# Fitting a nanobody to ATP synthase subunit d

An acidic protein surface poses a chemical problem: its carboxylates are well solvated by water, and a binder that covers them must offer something in return. The target here was mitochondrial ATP synthase subunit d from Gongylonema pulchrum. Its site combined acidic helical residues, aromatic side chains and a C-terminal loop. All structures were computed, and every binding outcome is a prediction from a modeled interface.

Target sequence: MDKLLPKKTKEELEAIARDNSLAPDKKYVKFHDVFNELDAEIKEKLPLPPMYAGLHDETKTKIRAIFREKTSFDEKQEKLENLYQTLSEEEKKLAPEWGEIRR

Starting nanobody: QVQLQESGGGLVQAGGSLRLSCTYSGQTLLIYTMGWFRQAPGKERETVATIRLRSGTTQYADAVKGRFTISRDNAKDTVYLEMNSLKPEDTAVYYCASRGGVLYPPPKTNWGQGTQVTVSS

In silico complex, binder last:
């Protein structure tokens, strides 16, 4: 991870992390915005968040495509929720931390 | 922290109407999807309706389509369930729930305390 990121990017992420005036949820939006501006070549090499690790490879490929887009935080959330809705019930069980409100 | 407060339950005659309200507070940037769920005695909790707060996208259980409407008022931090043409089988405890977005892992689900809806024949 560290070796994949430009120095400027690491400095921006560190500054956000140290900013005690930001609530944690606002920090996540700012982290997203920093990652959003990375070159596509760098984005392709970044690992997916661990919560997606159990999903089928086809689904992971679609998730990576969403993360490569220079769309807003909210747009990415909408696309990920839509993708979740296309999954079989069997595959949804492979990512219990993802998706809609459940029983 | 996310806090949910339900209101609007009660006793109503078959064919009648009720409106449930759920006011949410706390870290509202973490609230992406809101929903209404219900649990009748001896049955498992089931989804009634959900709404995505940013887009307004809704989903409904088949049993309530055409009779129930979920809506939002983002200015009041409130989600509503308008229930029309009520039937005795709609009798249940109705729960409000919220979930954070998936870009903020792991998403956290929060549940209200529930409000009783009783539909008499």

Numbering runs sequentially along each chain rather than following an antibody scheme. Each variant was made from the current lead, the best design up to that point, and compared with it.

## 1. R52->K

The R52->K variant was predicted to bind less tightly than the starting design. In CDR2, arginine had formed a salt bridge with target E78, lain against E81 and hydrogen-bonded to N82. The lysine variant could not be docked reliably, suggesting that charge alone did not replace the broad guanidinium group.

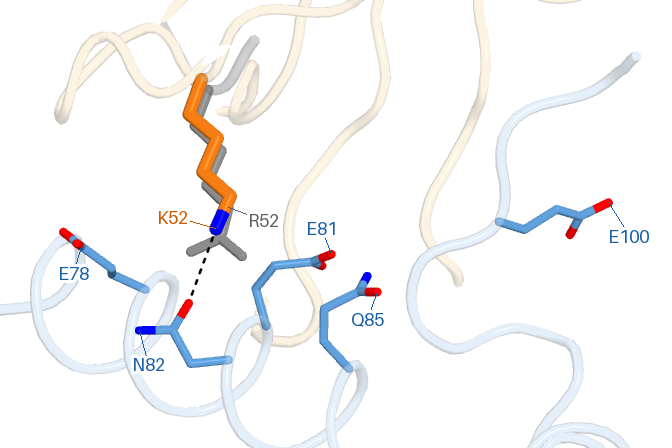
R52->K is shown near target E78, E81 and N82, with the old side chain gray, the new one orange and target residues blue. In every panel, a dashed line is a polar contact in that particular model; the text goes by what most predictions agree on, which may be fewer bonds.

## 2. S55->D

For S55->D, the prediction was weaker binding. This CDR2 serine had hydrogen-bonded to target E78. No dependable model of the complex emerged with aspartate, plausibly because the neighboring carboxylates repelled each other.

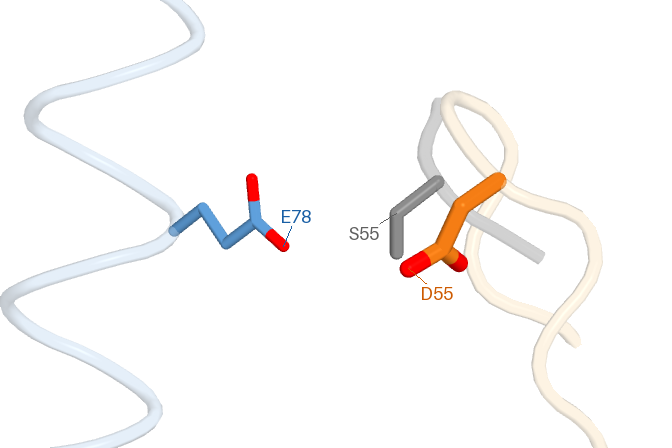
S55->D is shown with target E78.

## 3. S55->P

With S55->P, the target was expected to be held about equally tightly. Proline gave up the hydrogen bond but rested against target E78, as did binder R52. The hydroxyl therefore seemed dispensable, which pointed to charge as aspartate's problem. The lead kept serine.

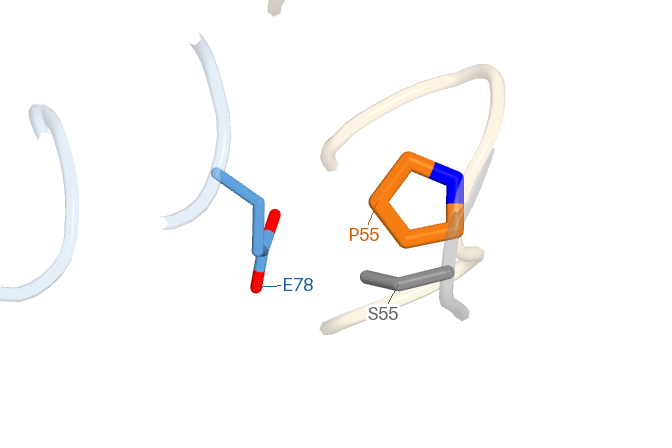
S55->P is shown with target E78.

## 4. Q27->Y

The computed effect of Q27->Y was neutral. Glutamine in CDR1 had only grazed target P24 and D25, whereas tyrosine packed against both, and binder V102 reached target M51. The added contact brought no evident benefit, and the mutation was not kept.

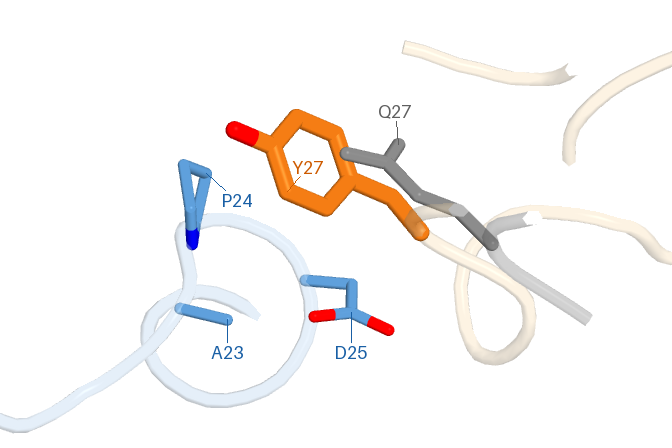
Q27->Y is shown with target A23, P24 and D25.

## 5. R54->S

Set against the current lead, R54->S was inferior in predicted binding. The CDR2 arginine had lain against target D74 and formed a salt bridge with it. Serine offered neither the reach nor the charge, which may explain why the variant's placement was uncertain.

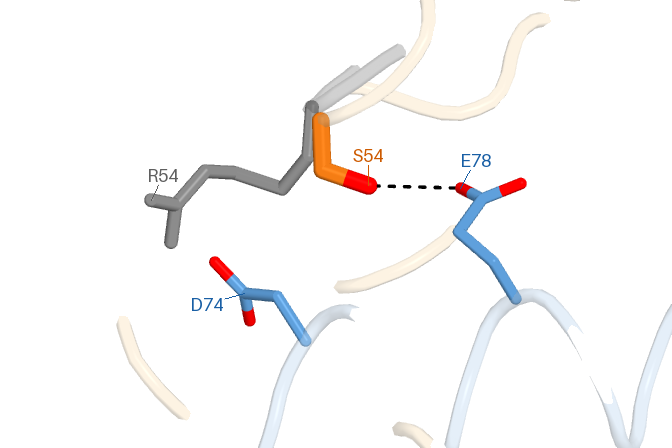
R54->S is shown with target D74 and E78.

## 6. Y104->E

The Y104->E variant was predicted to perform like the current lead. Tyrosine in CDR3 had packed against target Y28. Glutamate touched both Y28 and F73, while binder V102 picked up target M51. An aromatic ring appeared unnecessary here, but the lead stayed unchanged.

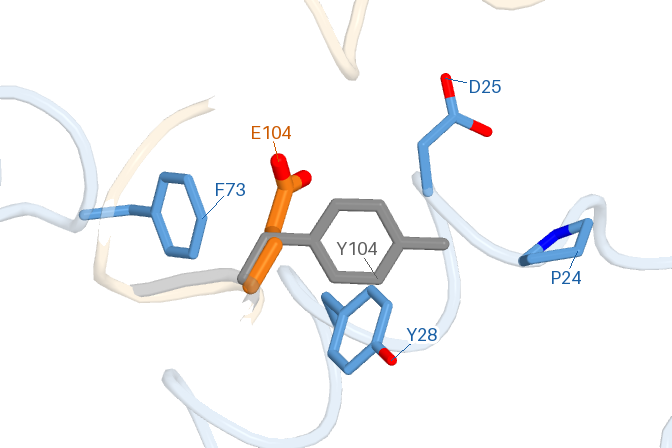
Y104->E is shown with target Y28 and F73.

## 7. T50->K

The T50->K variant was expected to bind as well as the current lead. The CDR2 threonine had made no lasting target contact. Lysine formed a salt bridge with target E100, while binder L103 lost contact with target K76. The new ion pair may only have repaid its desolvation cost, and it was not retained.

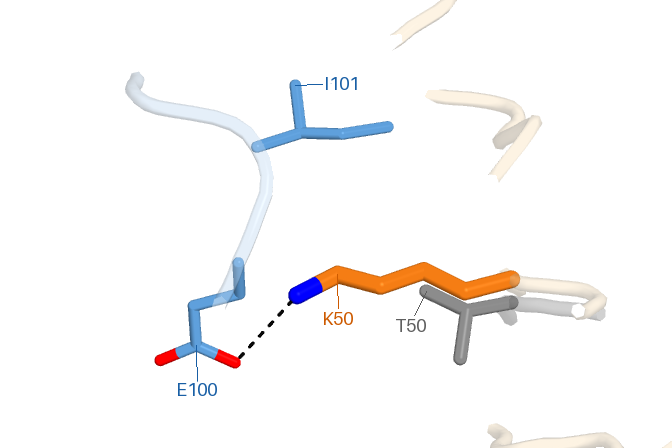
T50->K is shown with target E100 and I101.

## 8. P105->S

For P105->S, the models indicated better binding. The CDR3 proline had merely brushed target Y28, but serine hydrogen-bonded to it, and binder Y104 gained contact with target H32. These gains apparently outweighed losing binder E44's salt bridge with target R103 and binder P107's contact with target E97. This variant became the current lead.

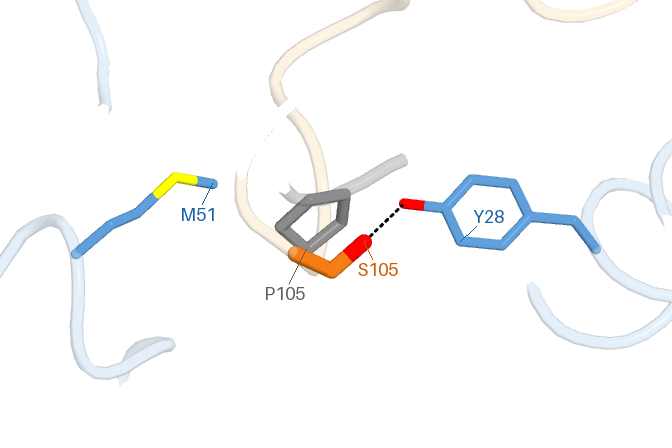
P105->S is shown with target Y28 and M51.

## 9. L30->Y

With L30->Y, the target was expected to be held far more weakly. In the current lead, this CDR1 leucine nestled against target D25, Y28 and F73. The tyrosine variant had no convincing bound arrangement, perhaps because its larger, rigid ring did not fit that space.

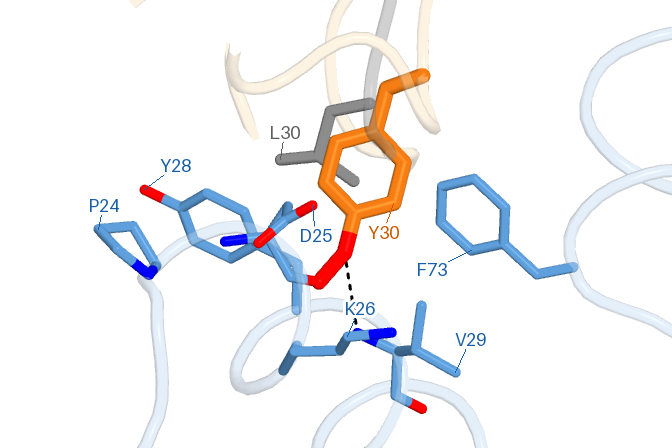
L30->Y is shown with target D25, Y28 and F73.

## 10. R99->F

The computed effect of R99->F was strongly unfavorable. This CDR3 arginine had paired with target E81, hydrogen-bonded to the backbone of G99 and packed against I101. Phenylalanine could supply neither polar interaction, a likely reason that the complex could not be modeled with confidence.

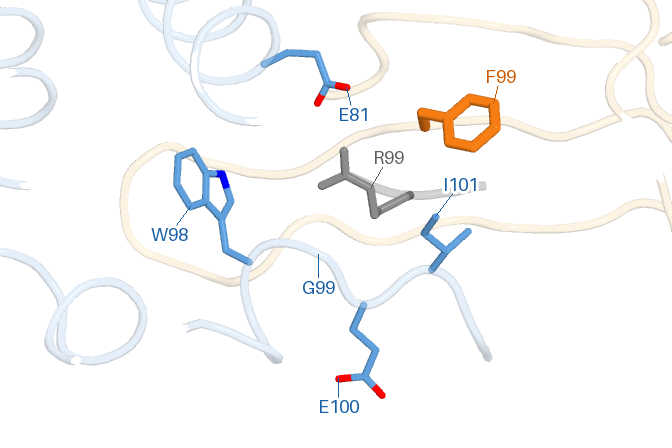
R99->F is shown with target E81, G99 and I101.

## 11. R52->K

Set against the current lead, which now carried S105, R52->K was far inferior in predicted binding. Arginine had still engaged target E78, E81 and N82, and lysine again left the docking unresolved. The repeat strengthened the inference that arginine's shape and hydrogen bonding mattered.

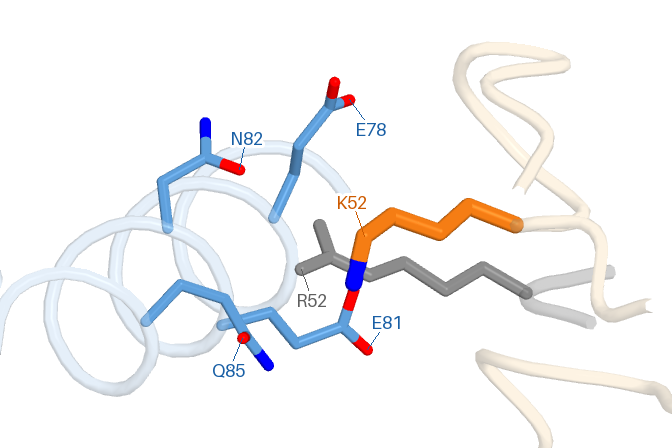
R52->K is shown with target E78, E81, N82 and Q85.

## 12. T109->D

The T109->D variant was predicted to outperform the current lead. Threonine in CDR3 had only skimmed target I101 and R102. Aspartate packed against I101 and hydrogen-bonded to the R102 backbone, probably securing the target's C-terminal loop.

Elsewhere, binder L29 reached target V29, and binder F37 reached target R103. Binder R99 lost its salt bridge with target E81 but gained a hydrogen bond to the E100 backbone. The new lead carried S105 and D109.

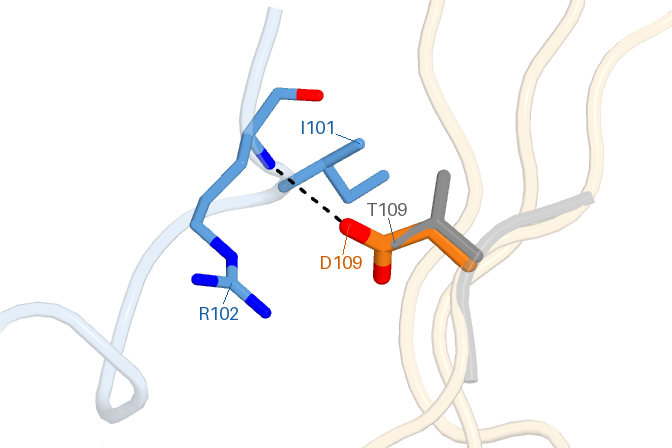
T109->D is shown with target I101 and R102.

## 13. V102->M

The V102->M variant was expected to bind about as tightly as the current lead. Like the CDR3 valine, methionine lay against target Y28, and it added a backbone hydrogen bond to Q77. Binder L103 gained contact with target H32 and binder Y104 a backbone hydrogen bond to target Y28, while binder P107 left target M51. The changes seemed to balance, and valine stayed.

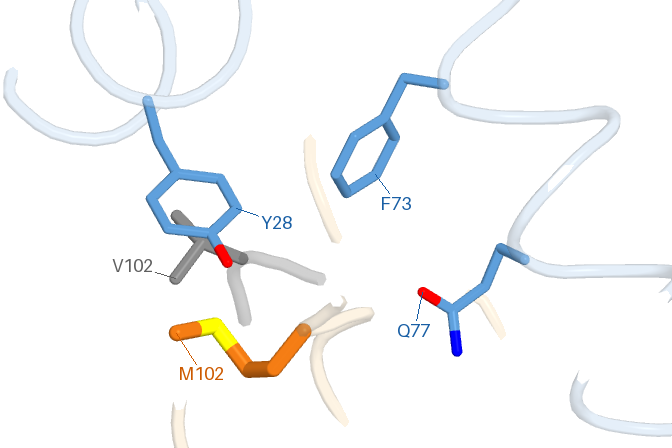
V102->M is shown with target Y28, F73 and Q77.

## 14. D109->S

For D109->S, the prediction was poorer binding. Serine kept the hydrogen bond to the target R102 backbone but lost the packing against I101. The contacts that binder L29, F37 and R99 had gained with aspartate also disappeared. Binder Y32 gained a hydrogen bond to target E78, but binder R45 now lay against the like-charged target R103. The bond to R102 was evidently insufficient alone, so aspartate remained.

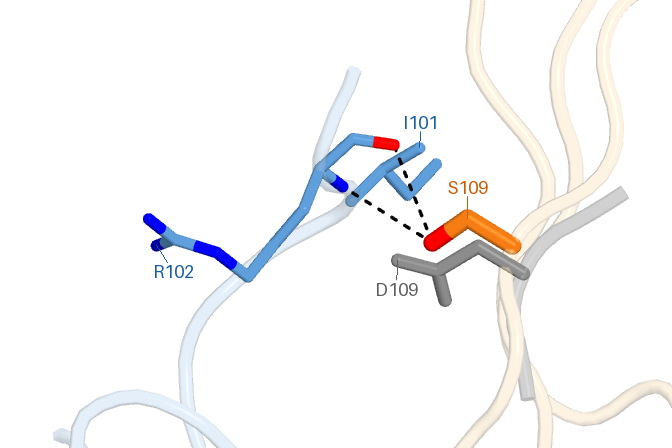
D109->S is shown with target I101 and R102.

## 15. R54->T

With R54->T, the target was expected to be held more weakly. Threonine scarcely reached target D74 and E78, and arginine's salt bridge with D74 was gone. A new contact between binder Y104 and target P49 did not compensate. Together with the serine variant, this suggested a need for a long, positive side chain.

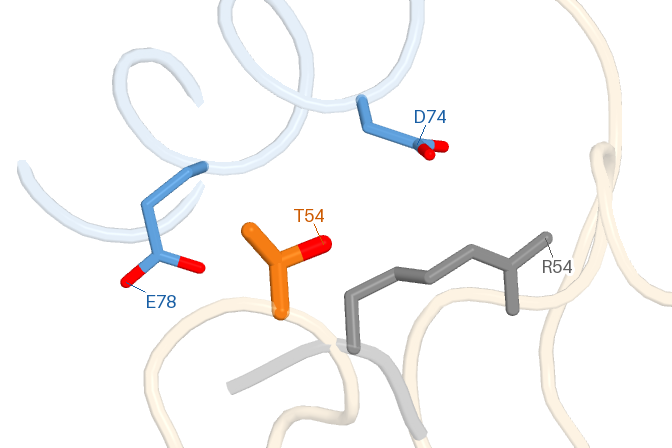
R54->T is shown with target D74 and E78.

## 16. V102->T

The computed effect of V102->T was favorable. Threonine packed against target Y28 just as valine had, and binder L29 lost contact with target V29, so the contacts did not explain the gain. Threonine has nearly valine's shape, and its hydroxyl may have suited partly solvated surroundings. T102 joined S105 and D109 in the current lead.

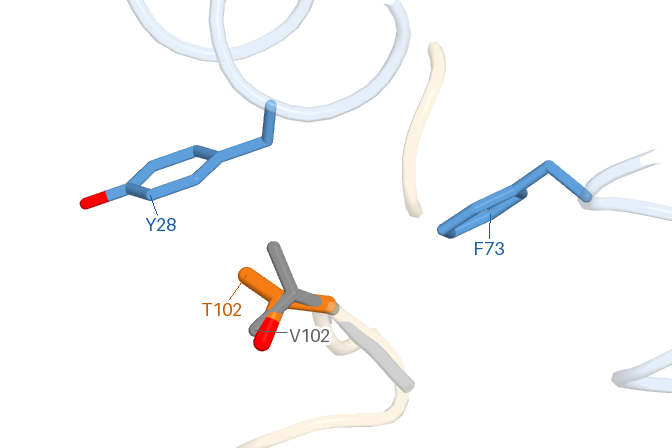
V102->T is shown with target Y28 and F73.

## 17. T57->K

Set against the current lead, T57->K was far inferior in predicted binding. The CDR2 threonine had had no consistent target partner. Lysine formed a salt bridge with target E78, but binder R52 lost its own bridge to that residue and binder S55 its hydrogen bond. Although binder Y104 reached target P49, the lysine appeared to have displaced a better arrangement.

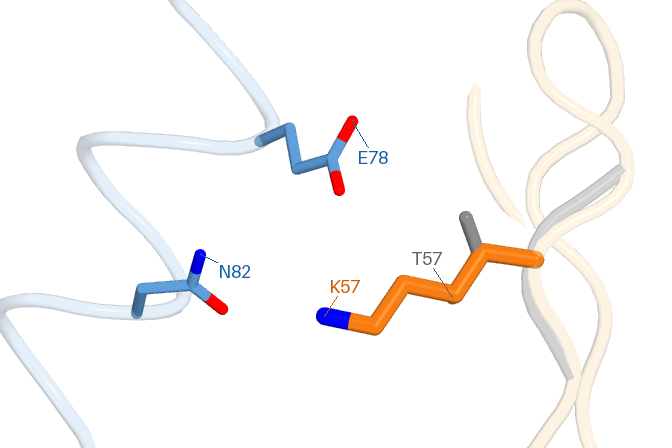
T57->K is shown with target E78 and N82, with the old binder laid onto the new pose.

## 18. T33->V

The T33->V variant was predicted to underperform the current lead. Threonine in CDR1 had made only glancing contact with target I101, whereas valine packed against it. Binder L29 and L103 also gained contacts with target V29 and H32, respectively. These additions did not account for the decline, and threonine stayed.

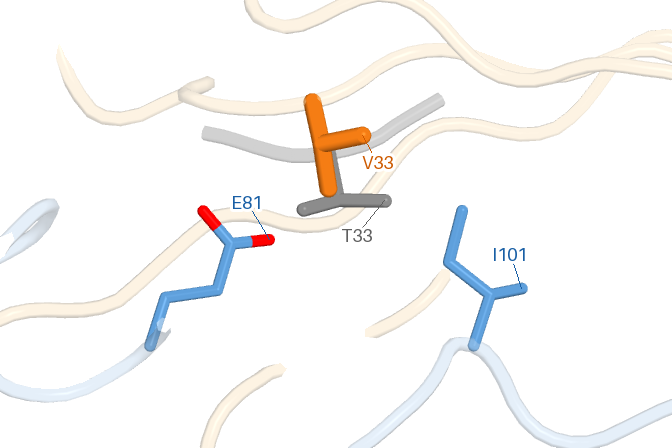
T33->V is shown with target E81 and I101.

## 19. R99->D

The R99->D variant was expected to bind far less tightly than the current lead. Arginine had hydrogen-bonded to the backbones of target G99 and E100 and packed along G99 through I101. Aspartate gave no trustworthy complex. Like phenylalanine, it lacked arginine's side-chain donors, and it may also have been repelled by nearby acids.

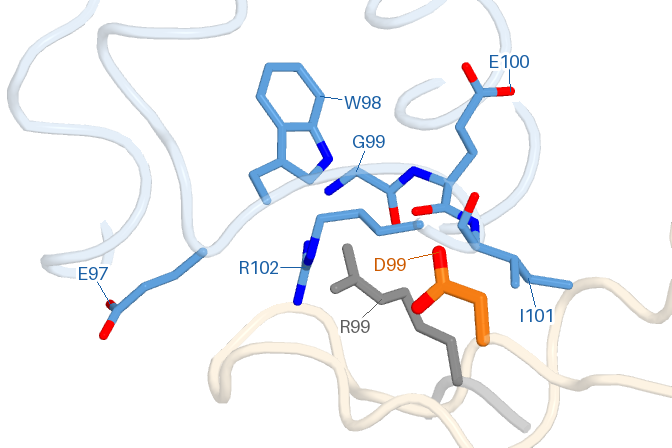
R99->D is shown with target E97, G99, E100 and I101.

## What the target wanted

The best design combined P105->S, T109->D and V102->T, all in CDR3. Its predicted binding was far better than the starting design's, although its interface was modeled with only moderate confidence.

Final nanobody: QVQLQESGGGLVQAGGSLRLSCTYSGQTLLIYTMGWFRQAPGKERETVATIRLRSGTTQYADAVKGRFTISRDNAKDTVYLEMNSLKPEDTAVYYCASRGGTLYSPPKDNWGQGTQVTVSS

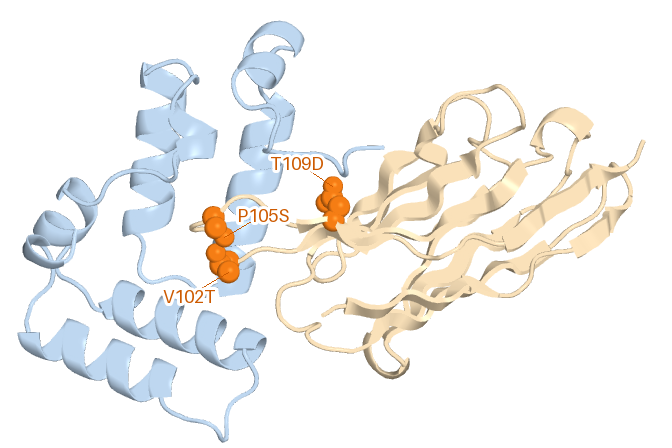
The final complex is shown with the target pale blue, the binder pale orange and side chains that differ from the start as orange spheres.

The predictions favored arginine at three binder positions: R52 against target E78, E81 and N82, R54 against target D74, and R99 along the backbone of target G99 and E100. Aspartate at binder position 109 suited the same loop, at I101 and R102.

Around target Y28, the models favored leucine over tyrosine at binder position 30 and small hydroxyl-bearing residues at 102 and 105, although the hydrogen bond from S105 was not evident in the final model. Binder positions 27, 50 and 104 tolerated the substitutions tried.

The predictions argued against replacing the three arginines, placing an acid at binder position 55, adding a lysine at 57 that competed for target E78, or exchanging binder T33 for valine. A new salt bridge or extra packing did not by itself improve predicted binding.